# Editing an antibody against a DUF2442 protein

The target was a DUF2442 domain-containing protein from Candidatus Accumulibacter.

Target sequence: MESVVRVVPKDGYLLELWFNTGDHRLFDARPYLQKGVFTRLQNVALFKQAYVALDTVCWPGDLDIAPETLFDRSTPLQTD

Starting antibody Fv, numbered sequentially along each chain: VH: QVQLQQSGSEMARPGASVKLPCKASGDTFSIHSYHWVKQRHGHGPEWIGNIVPVFEVTNYAEKFKNKVTLTVDRSSRTVYMHLSRLTSEDSAVYYCTRDSYSMALYYWGQGTSLTVSS VL: DILMTQTPLSLPVSLGDQASISCRSSQNLQLGNGQAFVEWYLQRPGQSPKLLIYKASNRASGVPDRFSGSGSGTDFTLKISRVEAEDLGIYYCFQDYSLPYTFGGGTKLEIK

Every structure and outcome here was predicted by computer, and none was measured in the lab.

## Heavy V54F

We began with heavy V54F, which made binding more likely, by the model. In CDR-H2, Val54 had rested against the target's Leu26. Phenylalanine kept that contact and reached the target's Thr75 and Leu77 too, so the larger ring probably covered more of this mostly nonpolar strand surface. Heavy Phe29 and Ser30 lost contacts with the target's Asp80, but the variant still became the parent.

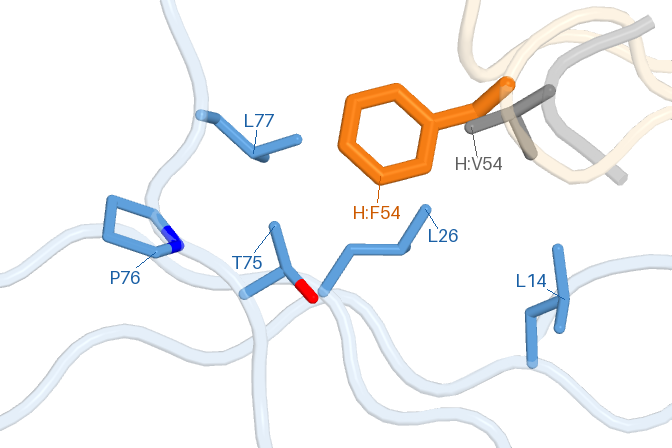
Heavy V54F near the target's Leu26, Thr75 and Leu77, with the old side chain gray, the new one orange and target residues blue. Only one of the repeated predictions is pictured each time, with dashes for its possible hydrogen bonds; the text counts only contacts that most of the models share.

## Heavy I31E/Y101P

Heavy I31E/Y101P badly underperformed the parent in silico. Ile31, in CDR-H1, had lain against the target's Lys10 and Leu77. Glutamate made a backbone hydrogen bond to that lysine, but brought negative charge near the target's Glu16 and Asp80. In CDR-H3, proline kept the tyrosine's contact with target Val8, while heavy Ser33 lost its hydrogen bond to target Asp11. Repulsion may have hurt, though so might a stiffened loop.

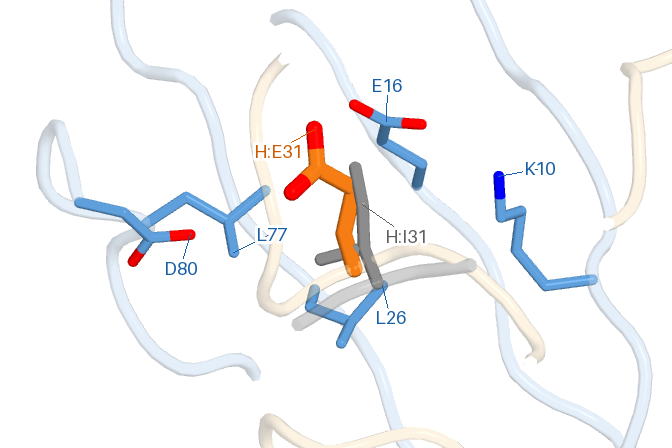
Heavy I31E among the target's Lys10, Glu16, Leu26, Leu77 and Asp80.

## Heavy I31L/F54V and light Y97V

With heavy I31L/F54V and light Y97V, the model found binding far less likely. It could not place the antibody reliably, so we had no new contacts to read. The edits had reshaped heavy Ile31, removed the ring at heavy 54, and shrunk light Tyr97, the CDR-L3 residue lying against the target's Ala45. The starting design had docked with Val54, so that reversal alone seemed an insufficient explanation.

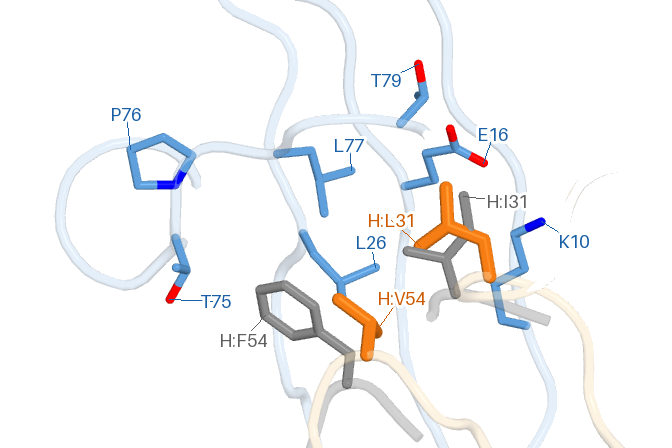
Heavy I31L/F54V near the target's Lys10, Leu26, Thr75 and Leu77.

## Heavy Y101M and light N33R/Q35H

Next came heavy Y101M with light N33R/Q35H, which underperformed by a wide margin in silico. In CDR-L1, Asn33 and Gln35 had both hydrogen-bonded to Gln49 on a target helix, and neither replacement found a lasting partner. Heavy Met101 gave up the target's Val8 and only grazed its Arg6. Amides can both donate and accept hydrogen bonds, which plausibly suited the glutamine, but the losses could not be weighed separately.

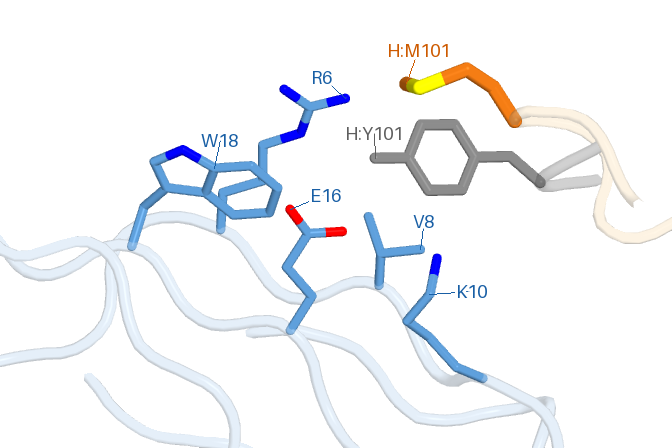
Heavy Y101M beside the target's Arg6, Val8 and Glu16.

## Heavy T28S/F55K

Heavy T28S/F55K was less likely to bind than the parent, by the model. Phe55, in CDR-H2, had covered the target's Leu14, Leu26 and Asp28. Lysine formed a salt bridge with the aspartate but left both leucines, and neighboring heavy Phe54 traded target Leu77 for Leu14. In CDR-H1, Ser28 lost the threonine's contact with target Asp80. A salt bridge may have been poor payment for nonpolar packing, although the serine could have shared the blame.

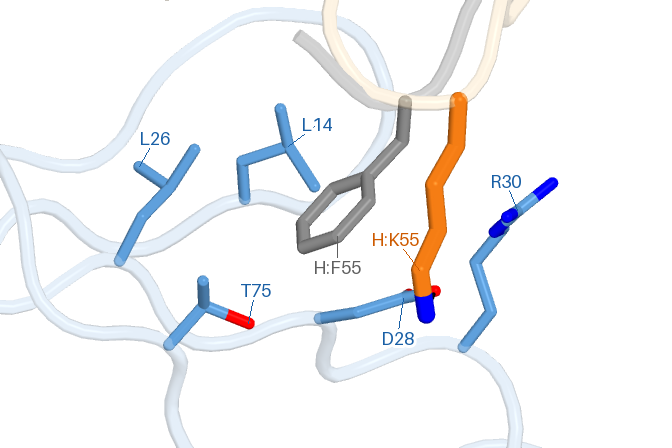
Heavy F55K with the target's Leu14, Leu26 and Asp28.

## Heavy N50F and light Y97F/L99I

The variant carrying heavy N50F and light Y97F/L99I outperformed the parent in silico and took its place. Asn50, in CDR-H2, had only brushed the target's Asp11, whereas phenylalanine settled against the loop at Asp11 and Gly12. Heavy Val52 lost its own contact with that aspartate. In CDR-L3, Phe97 preserved the packing and backbone hydrogen bond with target Ala45, and Ile99 stayed on target Val44. The new packing sat at heavy 50, but this variant alone could not assign credit.

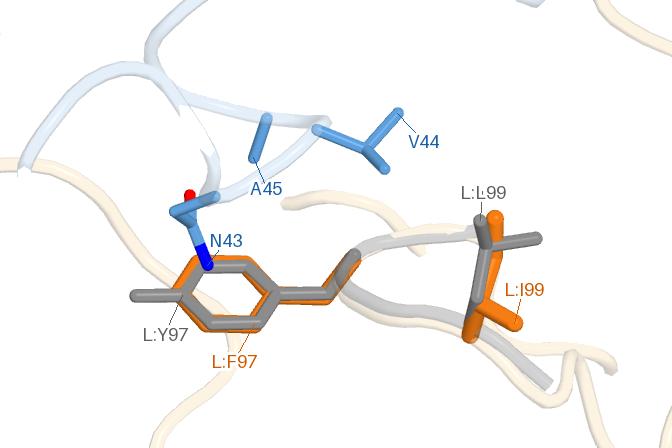
Light Y97F/L99I beside the target's Asn43, Val44 and Ala45.

## Light F97Y

Restoring tyrosine with light F97Y made no real difference in silico, and the parent stayed. Either ring lay against the target's Ala45, with the same hydrogen bond between backbones. So the hydroxyl appeared not to matter, and light Y97F had probably contributed little to the preceding gain.

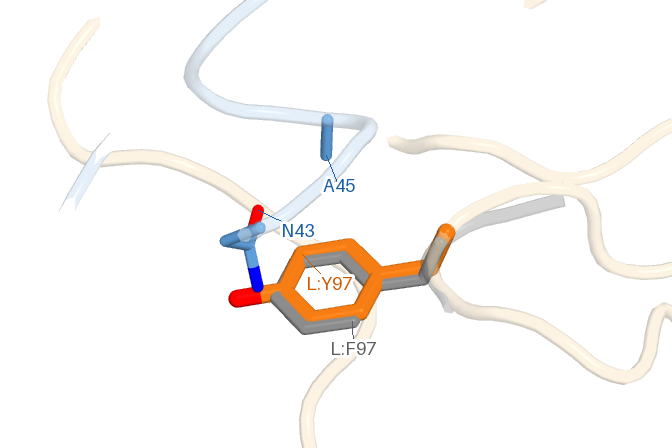
Light F97Y next to the target's Asn43 and Ala45.

## Light F97I

Light F97I lowered the likelihood of binding, by the model. Isoleucine still touched the target's Ala45, but the backbone hydrogen bond disappeared. Light Asn33 and Gln35 also let go of target Gln49, and heavy Ile31 left target Lys10. New contacts from light Phe37 and Asp96 to target Lys48 did not make up for it. Perhaps a flat ring seated the light chain against this helix better than a side chain that branches near the backbone.

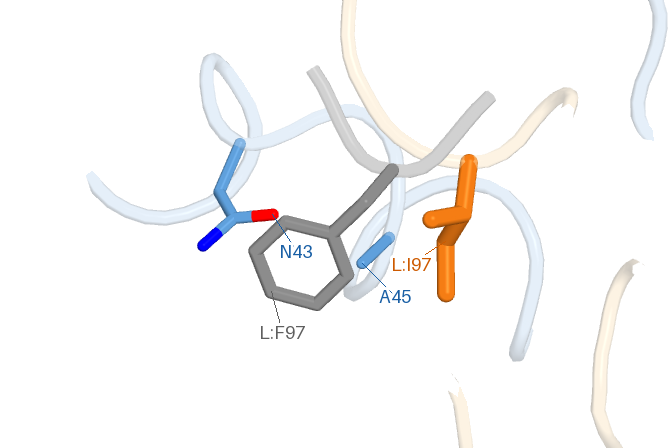
Light F97I next to the target's Asn43 and Ala45.

## Light Y101W

Light Y101W performed on a par with the parent in silico and was not kept. This CDR-L3 tyrosine had hydrogen-bonded to the target's Asp11, while tryptophan merely skimmed Asp11 and Val44. Elsewhere, heavy Ser30 gained hydrogen bonds to target Asp80. Either the changes offset each other, or the tyrosine's bond was worth little.

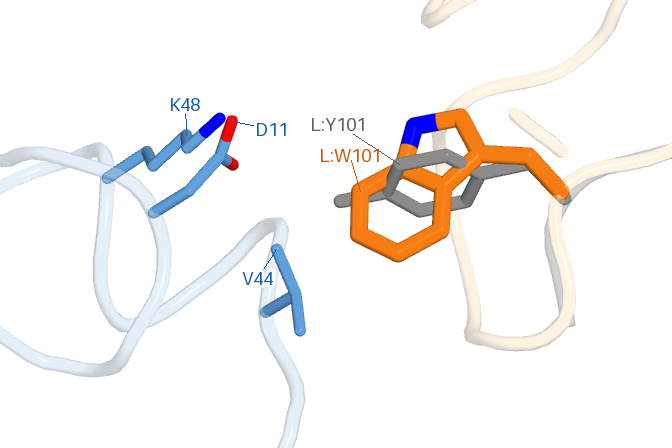
Light Y101W near the target's Asp11, Val44 and Lys48.

## Heavy I31Y/S33H and light F97V

Binding became much less likely, by the model, with heavy I31Y/S33H and light F97V. No trustworthy arrangement of the complex emerged. In the parent, heavy Ile31 had packed against the target's Lys10 and Leu77, heavy Ser33 had hydrogen-bonded to its Asp11, and light Phe97 had held its Ala45. Bulkier residues may have crowded CDR-H1, and valine may have shared isoleucine's difficulty at light 97, but we had no contacts to confirm either idea.

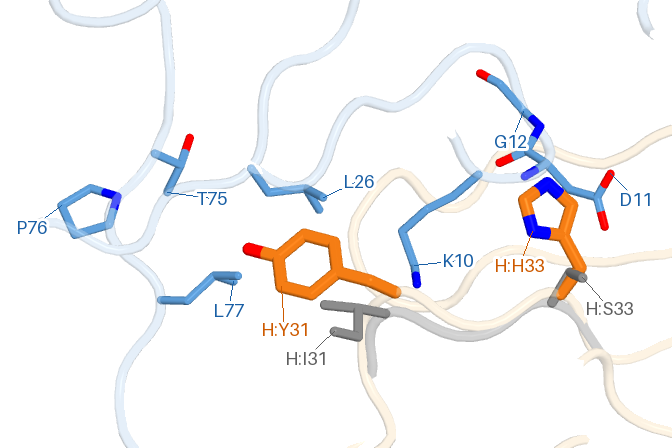
Heavy I31Y/S33H, laid onto the parent's pose, near the target's Lys10, Asp11 and Leu77.

## Heavy F50N

Taken alone, the reversal heavy F50N underperformed the parent in silico. Asparagine lost the ring's packing on the target's Asp11 and Gly12, keeping only a faint touch on the aspartate. Light Tyr101 also exchanged its hydrogen bond to Asp11 for contact with target Val44. Here, then, was direct support for heavy Phe50, probably because a larger nonpolar side chain filled the space beside the target's glycine.

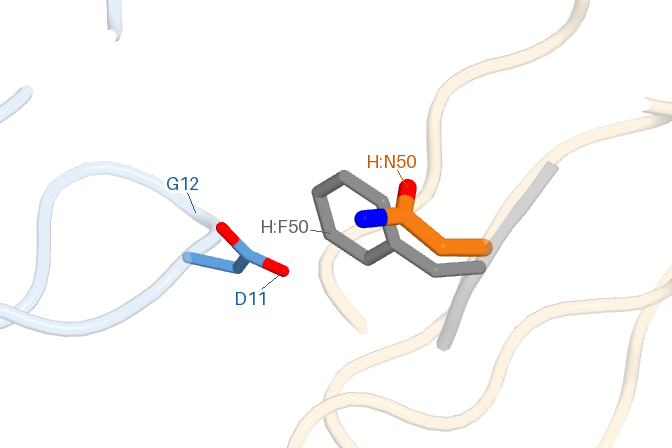
Heavy F50N facing the target's Asp11 and Gly12.

## Heavy T28V/Y101F and light Y101F

Heavy T28V/Y101F with light Y101F left binding about as likely, by the model, so the parent remained. Each edit removed a hydroxyl. Heavy Val28 had only a weak hold on the target's Asp80, where threonine had packed, and heavy Phe101 stayed against target Val8. Light Phe101 could not hydrogen-bond to target Asp11. As with tryptophan, losing that bond carried no evident cost.

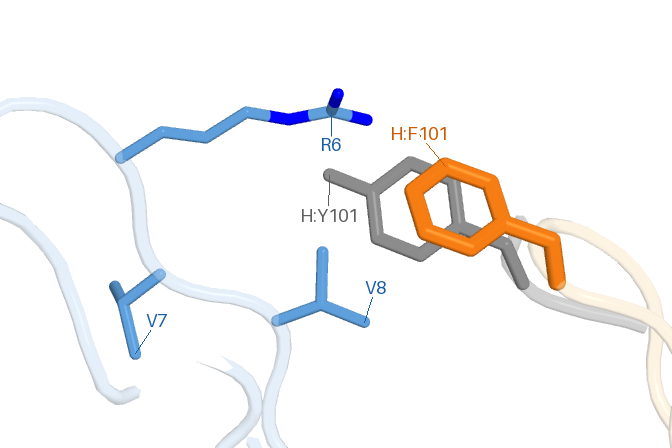
Heavy Y101F alongside the target's Arg6, Val7 and Val8.

## Heavy I31Y/F50A and light L31K

Combining heavy I31Y/F50A with light L31K gave a variant that severely underperformed in silico. The antibody docked differently, with heavy Tyr31 against the target's Tyr13 and Arg30 instead of Lys10 and Leu77. Heavy Ala50 made no persistent contact. In CDR-L1, lysine kept the leucine's contact with target Gln49 but lost Ala45. Disturbing several nonpolar supports together may have undone the original fit.

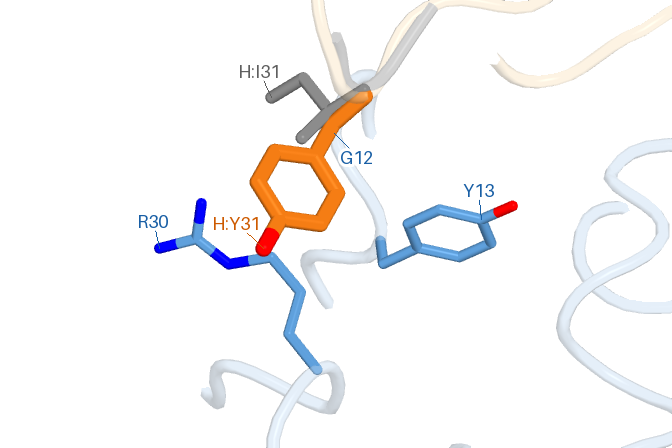
Heavy I31Y near the target's Gly12, Tyr13 and Arg30, with the parent laid onto the new pose.

## Heavy F50M

For heavy F50M, the model put the likelihood of binding level with the parent's, and we stayed with phenylalanine. Methionine only lightly touched the target's Asp11 and Gly12, while heavy Ser30 gained a backbone hydrogen bond to target Asp80. The contacts did not fully explain why methionine held up when asparagine had not. Nonpolar bulk may have mattered more than the ring itself.

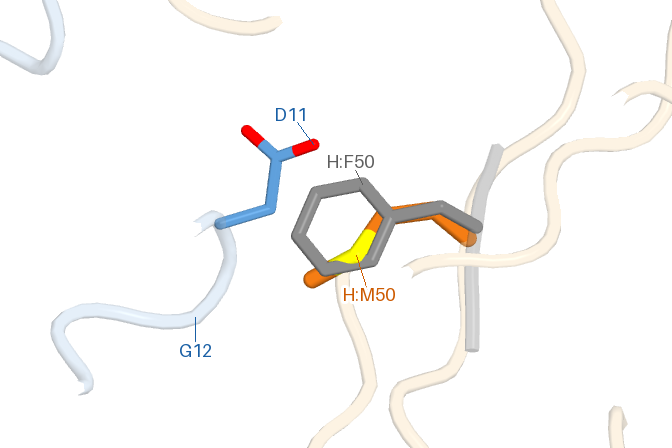
Heavy F50M facing the target's Asp11 and Gly12.

## Heavy V52L

Heavy V52L neither outperformed nor underperformed the parent in silico, and it was set aside. Valine and leucine both met the target's Leu14 from CDR-H2, although heavy Ile31 lost its contact with target Lys10 in the variant. The extra carbon apparently found nothing more to cover.

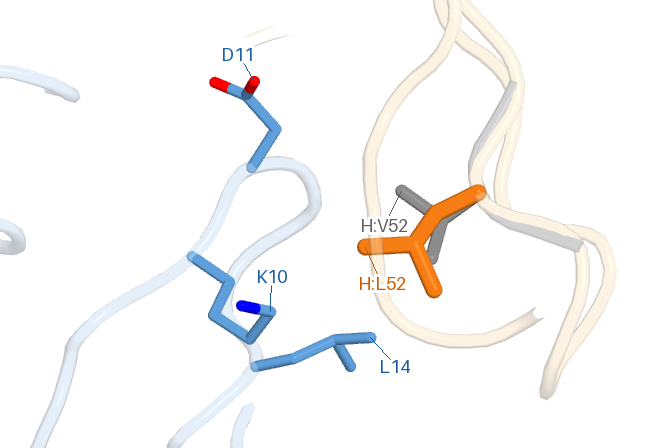
Heavy V52L near the target's Lys10, Asp11 and Leu14.

## Heavy E56I/S102L

Heavy E56I/S102L was more likely to bind, by the model, and became the parent. Yet neither position, 56 in CDR-H2 or 102 in CDR-H3, made steady contact with the target before or after. The gains appeared elsewhere: heavy Ile31 reached the target's Leu26, and heavy Met103 reached its Lys48. The edits may have adjusted the loops, or removed an unhelpful charge near an acidic target, but the contacts established neither a mechanism nor which edit mattered.

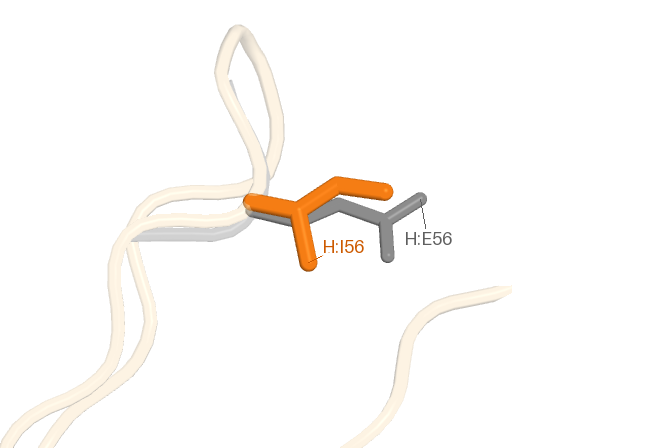
Heavy E56I, with no target residue close enough to be drawn.

## The resulting design

That variant was the best overall, carrying heavy N50F/V54F/E56I/S102L and light Y97F/L99I. By the model, it was far more likely to bind than the starting antibody, and its interface was predicted with confidence.

Final sequence: VH: QVQLQQSGSEMARPGASVKLPCKASGDTFSIHSYHWVKQRHGHGPEWIGFIVPFFIVTNYAEKFKNKVTLTVDRSSRTVYMHLSRLTSEDSAVYYCTRDSYLMALYYWGQGTSLTVSS VL: DILMTQTPLSLPVSLGDQASISCRSSQNLQLGNGQAFVEWYLQRPGQSPKLLIYKASNRASGVPDRFSGSGSGTDFTLKISRVEAEDLGIYYCFQDFSIPYTFGGGTKLEIK

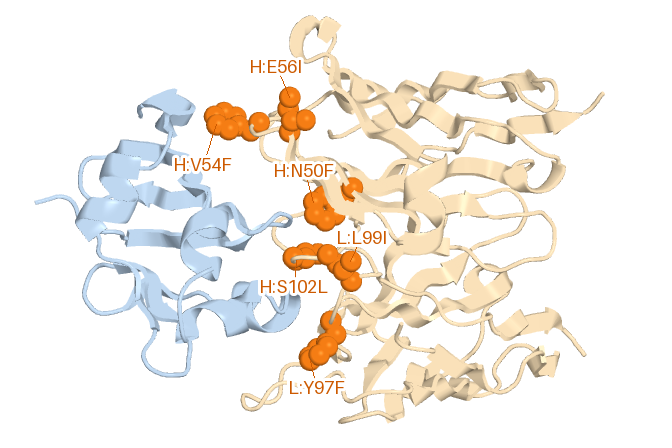
The whole final complex, with the target pale blue, the antibody pale orange and side chains that differ from the start shown as orange spheres.

So what did this target want? The predictions favored nonpolar cover for its strands: phenylalanine at heavy 54 over Leu26, Thr75 and Leu77, and, less certainly, at heavy 55 over Leu14 and Leu26. They also favored keeping heavy Ile31, since every variant replacing it fared far worse, though always alongside other edits.

At the target's Asp11 and Gly12 loop, the predictions favored phenylalanine or methionine at heavy 50. Heavy Ser33 and His35 supplied hydrogen bonds there, while light Tyr101's seemed dispensable. Against the target's helix, they favored an aromatic ring at light 97 for Ala45 and, more tentatively, the amides of light Asn33 and Gln35 for Gln49. Away from direct contact, they favored heavy Ile56 and Leu102 as a pair.

The clearest things to avoid, by the model, were asparagine at heavy 50 and isoleucine at light 97. The combined edits also cautioned against putting negative charge near the target's Glu16 and Asp80, crowding CDR-H1, and trading nonpolar packing for a salt bridge.